Interviewer: The target is a bacterial Ltp family lipoprotein, possibly just one domain of it.

Target sequence: DHTPLGNSSSSSKESSSNTNNTSSTFSQQQALRSAETYLKYSAFSKKGLINQLEFEGFSNSDATYAAEHCGADWNEQAFKCAQSYLLYSSFSYKGLVDQLKFEGFTSSQAEYGASKAYK

Starting nanobody sequence: QVKLEESGGGLVQAGGSLRLSCAASGRTDGIDFMGWFRQTPGKERELVAAIHLFRRSAHYADSVKGRFTISRDNAKSTVYLQMNSLKPEDTAVYYCAAVDFVLQKAYWGPGTQVTVSS

Designer: All structures and binding effects here are computed, not measured.

Interviewer: Numbering sequentially along each chain, the first step puts leucine in place of the binder's Phe33, in CDR1. Would it hold the target more firmly?

Designer: No, about as firmly as before, by prediction. Neither version has a reliable placement on the target, so there are no contacts to compare. Phenylalanine stays.

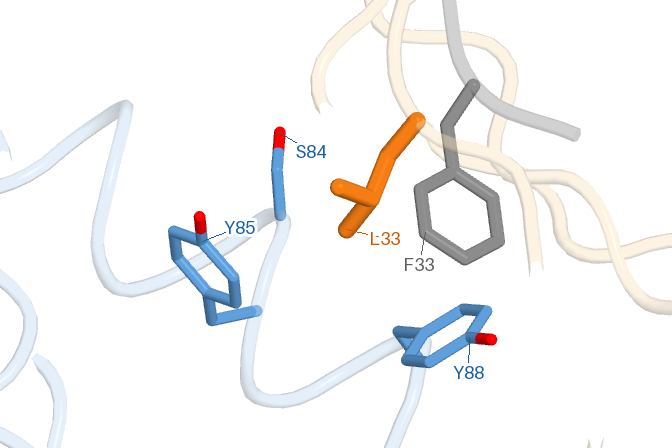
Leucine in place of Phe33 near the target's Ser84, Tyr85 and Tyr88, with the old side chain gray, the new one orange and target residues blue. Throughout, dashed lines are the polar contacts of just the one model drawn; the text counts only contacts that most of the models share.

Interviewer: Suppose I introduce leucine in place of Val102, in CDR3. What happens to binding?

Designer: Predicted binding stays put. The side chain is longer and still greasy, but the binder's position remains uncertain, so we keep valine.

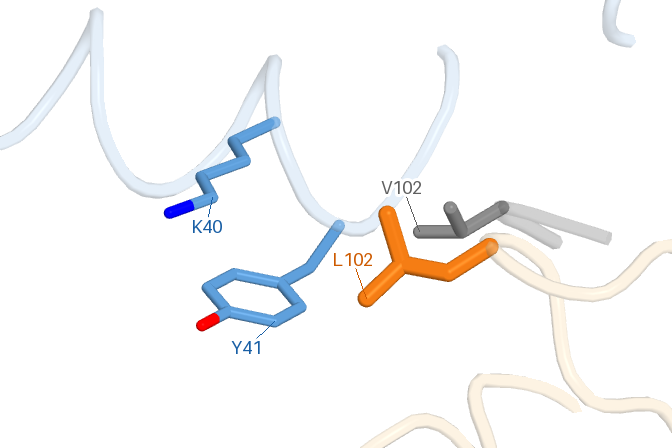
Leucine in place of Val102, with the target's Lys40 and Tyr41.

Interviewer: Would lysine in place of Gln104, also in CDR3, hurt the binder's grip?

Designer: Yes, it is predicted to weaken binding. It adds a positive charge, but without a dependable pose for either version, contacts can't explain the drop. The starting sequence remains the best design so far.

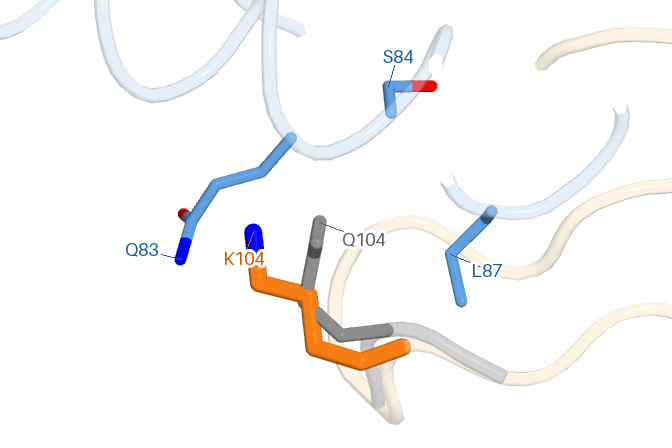
Lysine in place of Gln104, with the target's Gln83, Ser84 and Leu87.

Interviewer: Imagine leucine in place of Phe33 again, with tyrosine in place of Phe54 and threonine in place of Ala58, both in CDR2. How would affinity compare?

Designer: Predicted affinity is far higher, and a definite pose emerges. Leu33 nestles against the target's Tyr85 and Tyr88, Tyr54 rests on the target's Tyr41, and Thr58 grazes its Phe102. Leucine and tyrosine both suit such aromatic surfaces. Leucine did little alone, though, and the others aren't isolated, so no single mutation gets the credit. All three carry forward in the best design so far.

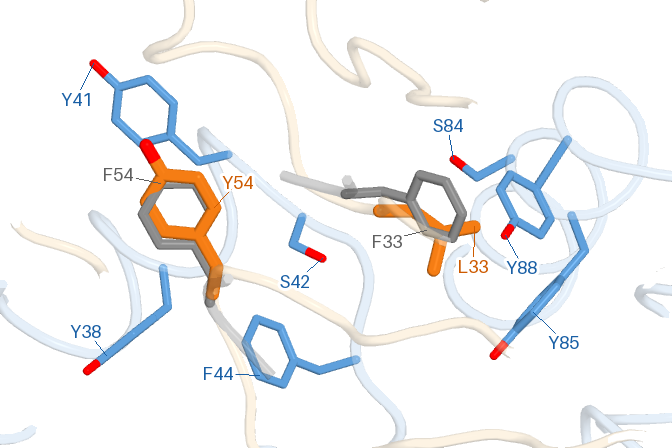
Tyrosine in place of Phe54 and leucine in place of Phe33, with target residues including Tyr41, Tyr85 and Tyr88.

Interviewer: With lysine in place of Gln104 on this new background, would the binder hold on more firmly?

Designer: No, less firmly in the prediction. Gln104 lies against the target's Leu87, which lysine only brushes, and the binder's His59 loses its contact with the target's Gln99. A charged tip may be a poor neighbor for that nonpolar leucine. Glutamine stays.

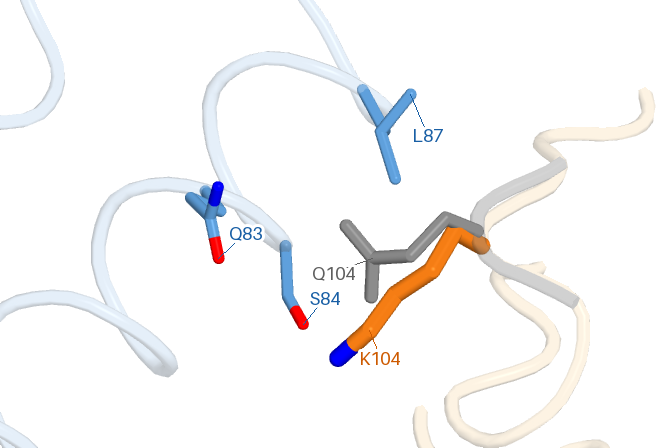
Lysine in place of Gln104, beside the target's Gln83, Ser84 and Leu87.

Interviewer: Say I introduce alanine in place of Leu33. What does binding do?

Designer: Predicted binding falls steeply, and the pose becomes uncertain. Alanine's methyl group probably can't fill the space leucine occupies against the target's Tyr85 and Tyr88. So leucine matters in this combination, despite doing little alone, and we keep it.

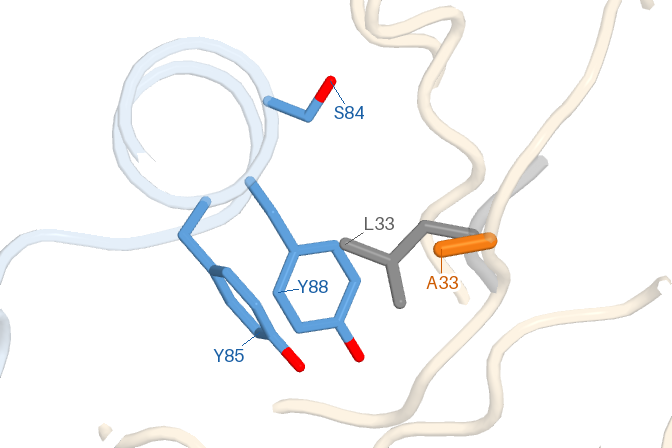
Alanine in place of Leu33, laid onto the earlier pose, with the target's Ser84, Tyr85 and Tyr88.

Interviewer: Would tyrosine in place of Gln104 hurt the grip?

Designer: Yes, the expected weakening is large. Glutamine's contact with the target's Leu87 gives way to no dependable pose at all. A rigid ring may be too bulky here. With lysine also losing, the slim, neutral glutamine looks the best fit of those tried.

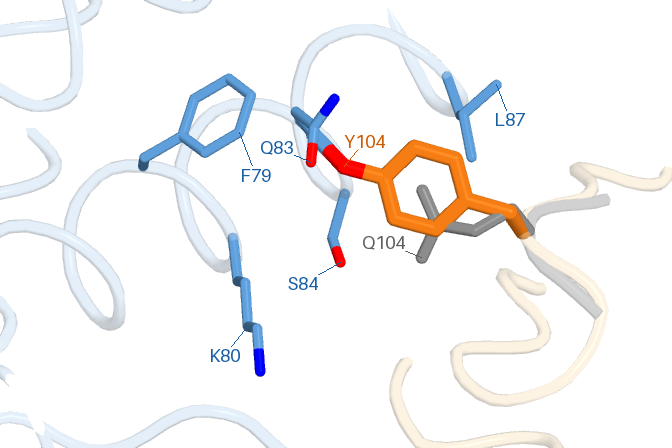
Tyrosine in place of Gln104, with target residues including Lys80, Gln83 and Leu87.

Interviewer: Picture serine in place of Met34 in CDR1, tyrosine in place of Arg56 in CDR2, and arginine in place of Phe101 in CDR3. How does affinity compare?

Designer: Computed affinity is far lower, with no reliable placement. Beforehand, Met34 skims the target's Tyr88, while Arg56 makes a backbone hydrogen bond to its Gln52 and leans on its Phe55. Phe101 sits among the target's Tyr41, Ser42, Ala43 and Lys80. This step can't say which mutation does the damage, and none is kept.

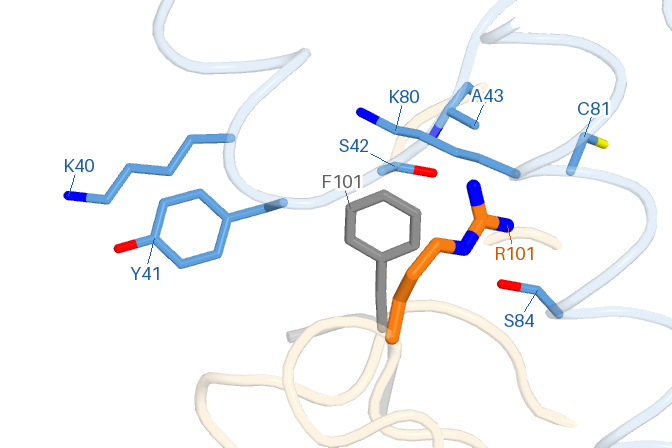
Arginine in place of Phe101, laid onto the earlier pose, with target residues including Tyr41, Ser42, Ala43 and Lys80.

Interviewer: With just phenylalanine in place of Met34, would the hold be firmer?

Designer: No, it is predicted to be weaker. Methionine's light touch on the target's Tyr88 disappears, as do the backbone hydrogen bonds from the binder's Gly35 and Trp36 to that tyrosine. The binder's His52 also stops leaning on the target's Tyr85. New contacts with the target's Tyr38 and Ser42 don't compensate. The ring may shift the neighboring backbone, so methionine stays.

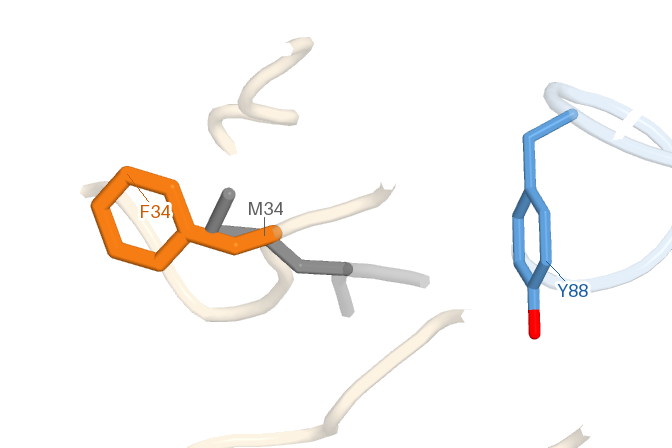
Phenylalanine in place of Met34, with the target's Tyr88.

Interviewer: Suppose I put proline in place of Asp32, in CDR1. What happens?

Designer: Predicted binding decreases sharply, and the pose is no longer trustworthy. Asp32 hydrogen-bonds to the target's Ser42. Proline has no polar side chain and restricts the backbone, and either could explain the loss. We keep aspartate.

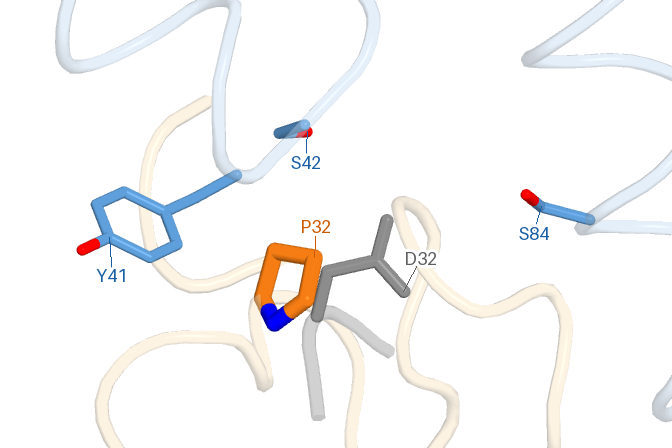
Proline in place of Asp32, with the target's Tyr41, Ser42 and Ser84.

Interviewer: Would threonine in place of Arg55, in CDR2, harm the grip?

Designer: Yes, severely, according to the prediction, and no clear pose remains. Arg55 forms a salt bridge with the target's Glu103, hydrogen-bonds to the backbone of its Ala43 and lies along its Phe44. Short, uncharged threonine presumably can't replace that reach and charge, so arginine stays.

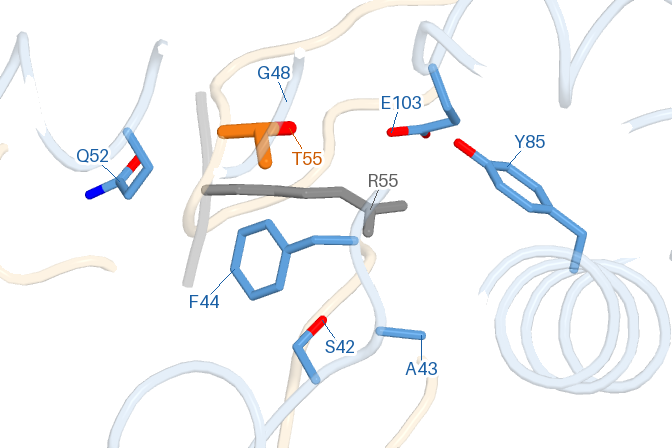
Threonine in place of Arg55, with target residues including Ala43, Phe44 and Glu103.

Interviewer: Imagine glycine in place of Ala50 in CDR2, valine in place of Arg56, and valine in place of Phe101. Where would affinity stand?

Designer: Far lower, as modelled. Gly50 keeps only a trace of alanine's contact with the target's Tyr88, and Val101 merely grazes the target's Tyr41 and Ser84. Val56 preserves arginine's contacts with the target's Gln52 and Phe55. The binder's Gly35 and Trp36 lose their backbone bonds to Tyr88, although its His59 gains a hydrogen bond there. Thinner packing is a plausible cause, but the mutations aren't separated. All are dropped.

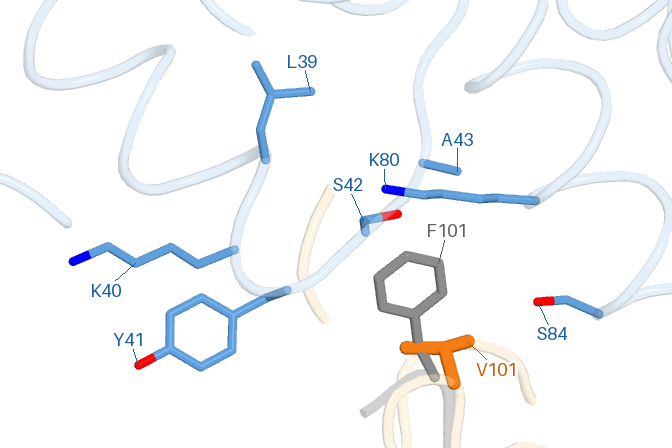
Valine in place of Phe101, with target residues including Tyr41, Ser42 and Ser84.

Interviewer: With leucine in place of Arg56, isoleucine in place of Thr58 and tryptophan in place of Phe101, would it hold more firmly?

Designer: No, far less firmly by prediction, and the placement becomes unreliable. These residues previously meet the target at Gln52 and Phe55, at Phe102, and around Tyr41, respectively. Greasier or larger side chains evidently don't guarantee a better fit, though we can't single out a culprit. None carries forward.

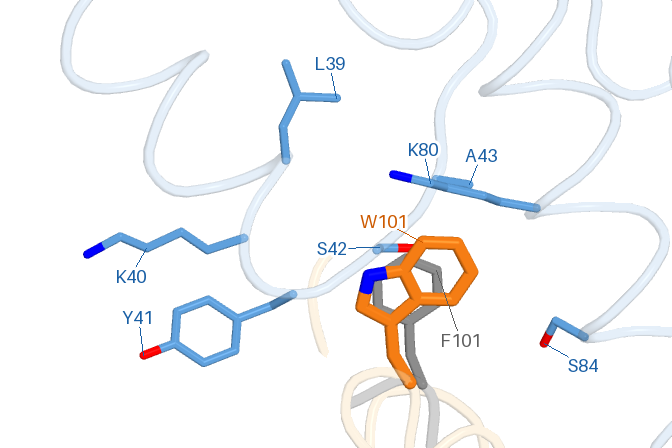
Tryptophan in place of Phe101, with target residues including Tyr41, Ala43 and Lys80.

Interviewer: Say I introduce only asparagine in place of Phe101. What happens to binding?

Designer: It decreases in the prediction. Asparagine still touches the target's Ser42 and adds a hydrogen bond to its Ser84, but gives up Tyr41, Ala43 and Lys80. Elsewhere, the binder's Asp29, Asp32 and Tyr54 gain contacts, while its His59 leaves the target's Gln99. The new bond seems a poor trade for the ring's broad nonpolar surface, so phenylalanine stays.

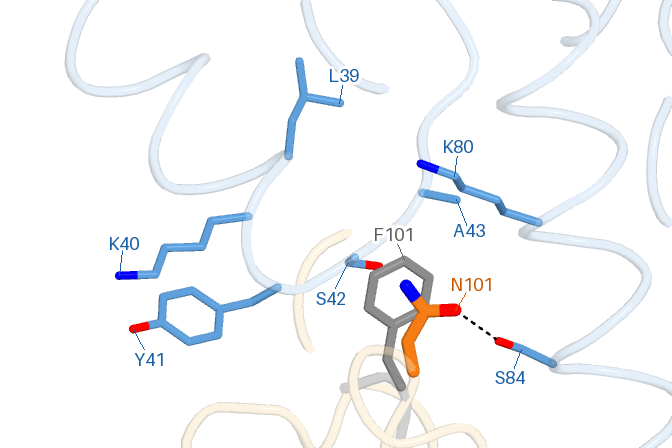
Asparagine in place of Phe101, with target residues including Tyr41, Ser42 and Ser84.

Interviewer: Would arginine in place of Phe101, by itself, hurt the grip?

Designer: Yes, the predicted loss is large, with no settled pose. Arginine removes the ring and would bring positive charge near the target's Lys80, which may be why it fares worse than asparagine. It could alone account for the earlier loss alongside Ser34 and Tyr56, though that doesn't clear them. We keep phenylalanine.

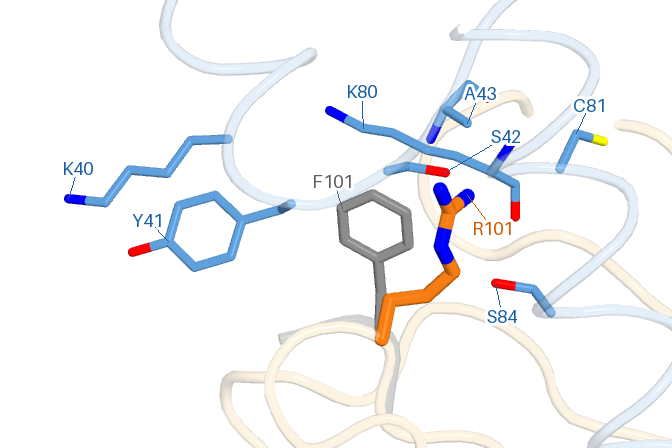
Arginine in place of Phe101, laid onto the earlier pose, with target residues including Lys40, Tyr41 and Lys80.

Interviewer: Consider glutamate in place of Asp32, asparagine in place of Gly35 in CDR1, and glutamate in place of Arg55. How would affinity compare?

Designer: Expected affinity is far lower, and the pose is uncertain. The original residues bond to the target's Ser42, Tyr88 and Glu103, respectively. Reversing the charge opposite Glu103 could turn attraction into repulsion, but the other mutations may contribute too. All are discarded.

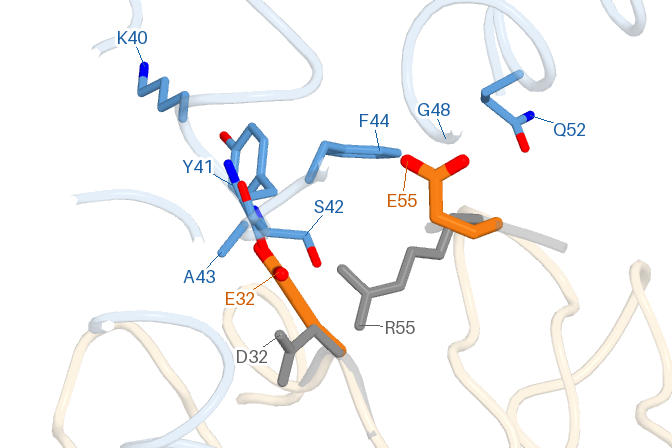
Glutamates in place of Arg55 and Asp32, laid onto the earlier pose, with target residues including Ser42, Ala43 and Phe44.

Interviewer: With serine in place of His52, in CDR2, would the binder hold on more firmly?

Designer: Yes, far more firmly in the prediction, so serine is kept. His52 hydrogen-bonds to the target's Tyr85 and Glu103 and rests against Tyr85, whereas serine just brushes the target's Ser42. The binder's Asp29, Asp32 and Leu33 gain packing with the target's Tyr41, Ser42 and Ser84, respectively, while its Ala97 leaves Tyr88. Those changes don't fully explain the gain. Perhaps removing the ring makes room for neighbors, since the binder's Arg55 now also hydrogen-bonds to Tyr85 and Ser42.

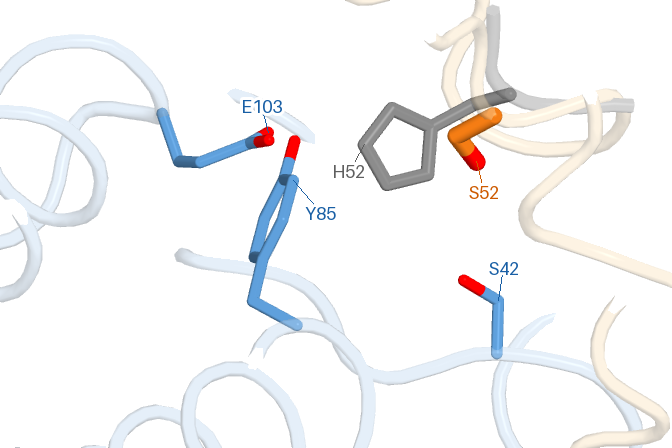
Serine in place of His52, with the target's Ser42, Tyr85 and Glu103.

Interviewer: Which design is best overall?

Designer: The one with Leu33, Ser52, Tyr54 and Thr58. It has a confidently modelled interface and is predicted to bind far better than the start.

Its sequence: QVKLEESGGGLVQAGGSLRLSCAASGRTDGIDLMGWFRQTPGKERELVAAISLYRRSTHYADSVKGRFTISRDNAKSTVYLQMNSLKPEDTAVYYCAAVDFVLQKAYWGPGTQVTVSS

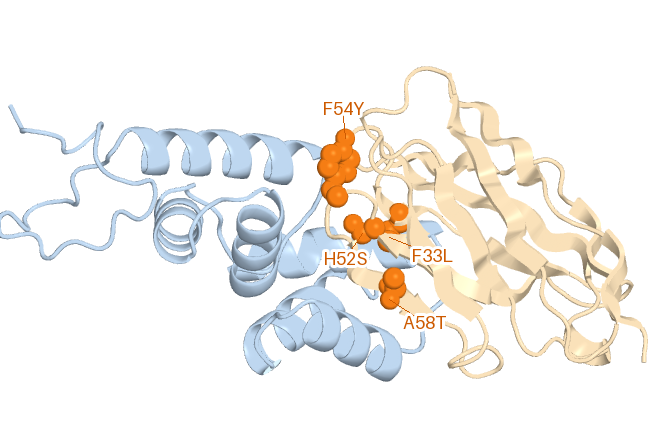
The whole final complex, with the target pale blue, the binder pale orange and side chains that differ from the start as orange spheres.

Interviewer: What does this target want from a binder?

Designer: The predictions favor covering its exposed tyrosines. The binder's Leu33 supplies nonpolar bulk against the target's Tyr85 and Tyr88, and Tyr88 also meets the binder's Phe37, Leu47, Ala50 and Val99 and the backbone of its Trp36 and Ala49. Around the target's Tyr41, they favor the binder's aromatic Phe101 and Tyr54, although Tyr54 is never tested alone.

Among the binder's polar positions, they favor a long, positive Arg55 facing the target's Glu103, Asp32 bonding to its Ser42, neutral Gln104 beside its Leu87, and a small serine at 52. The binder's Arg56, Thr58 and His59 add hydrogen bonds to the target's Gln52 and Gln99, though their individual worth is untested.

In the binder, the predictions argue against proline at 32, alanine at 33, phenylalanine at 34, losing arginine at 55, polar or charged replacements at 101, and lysine or tyrosine at 104.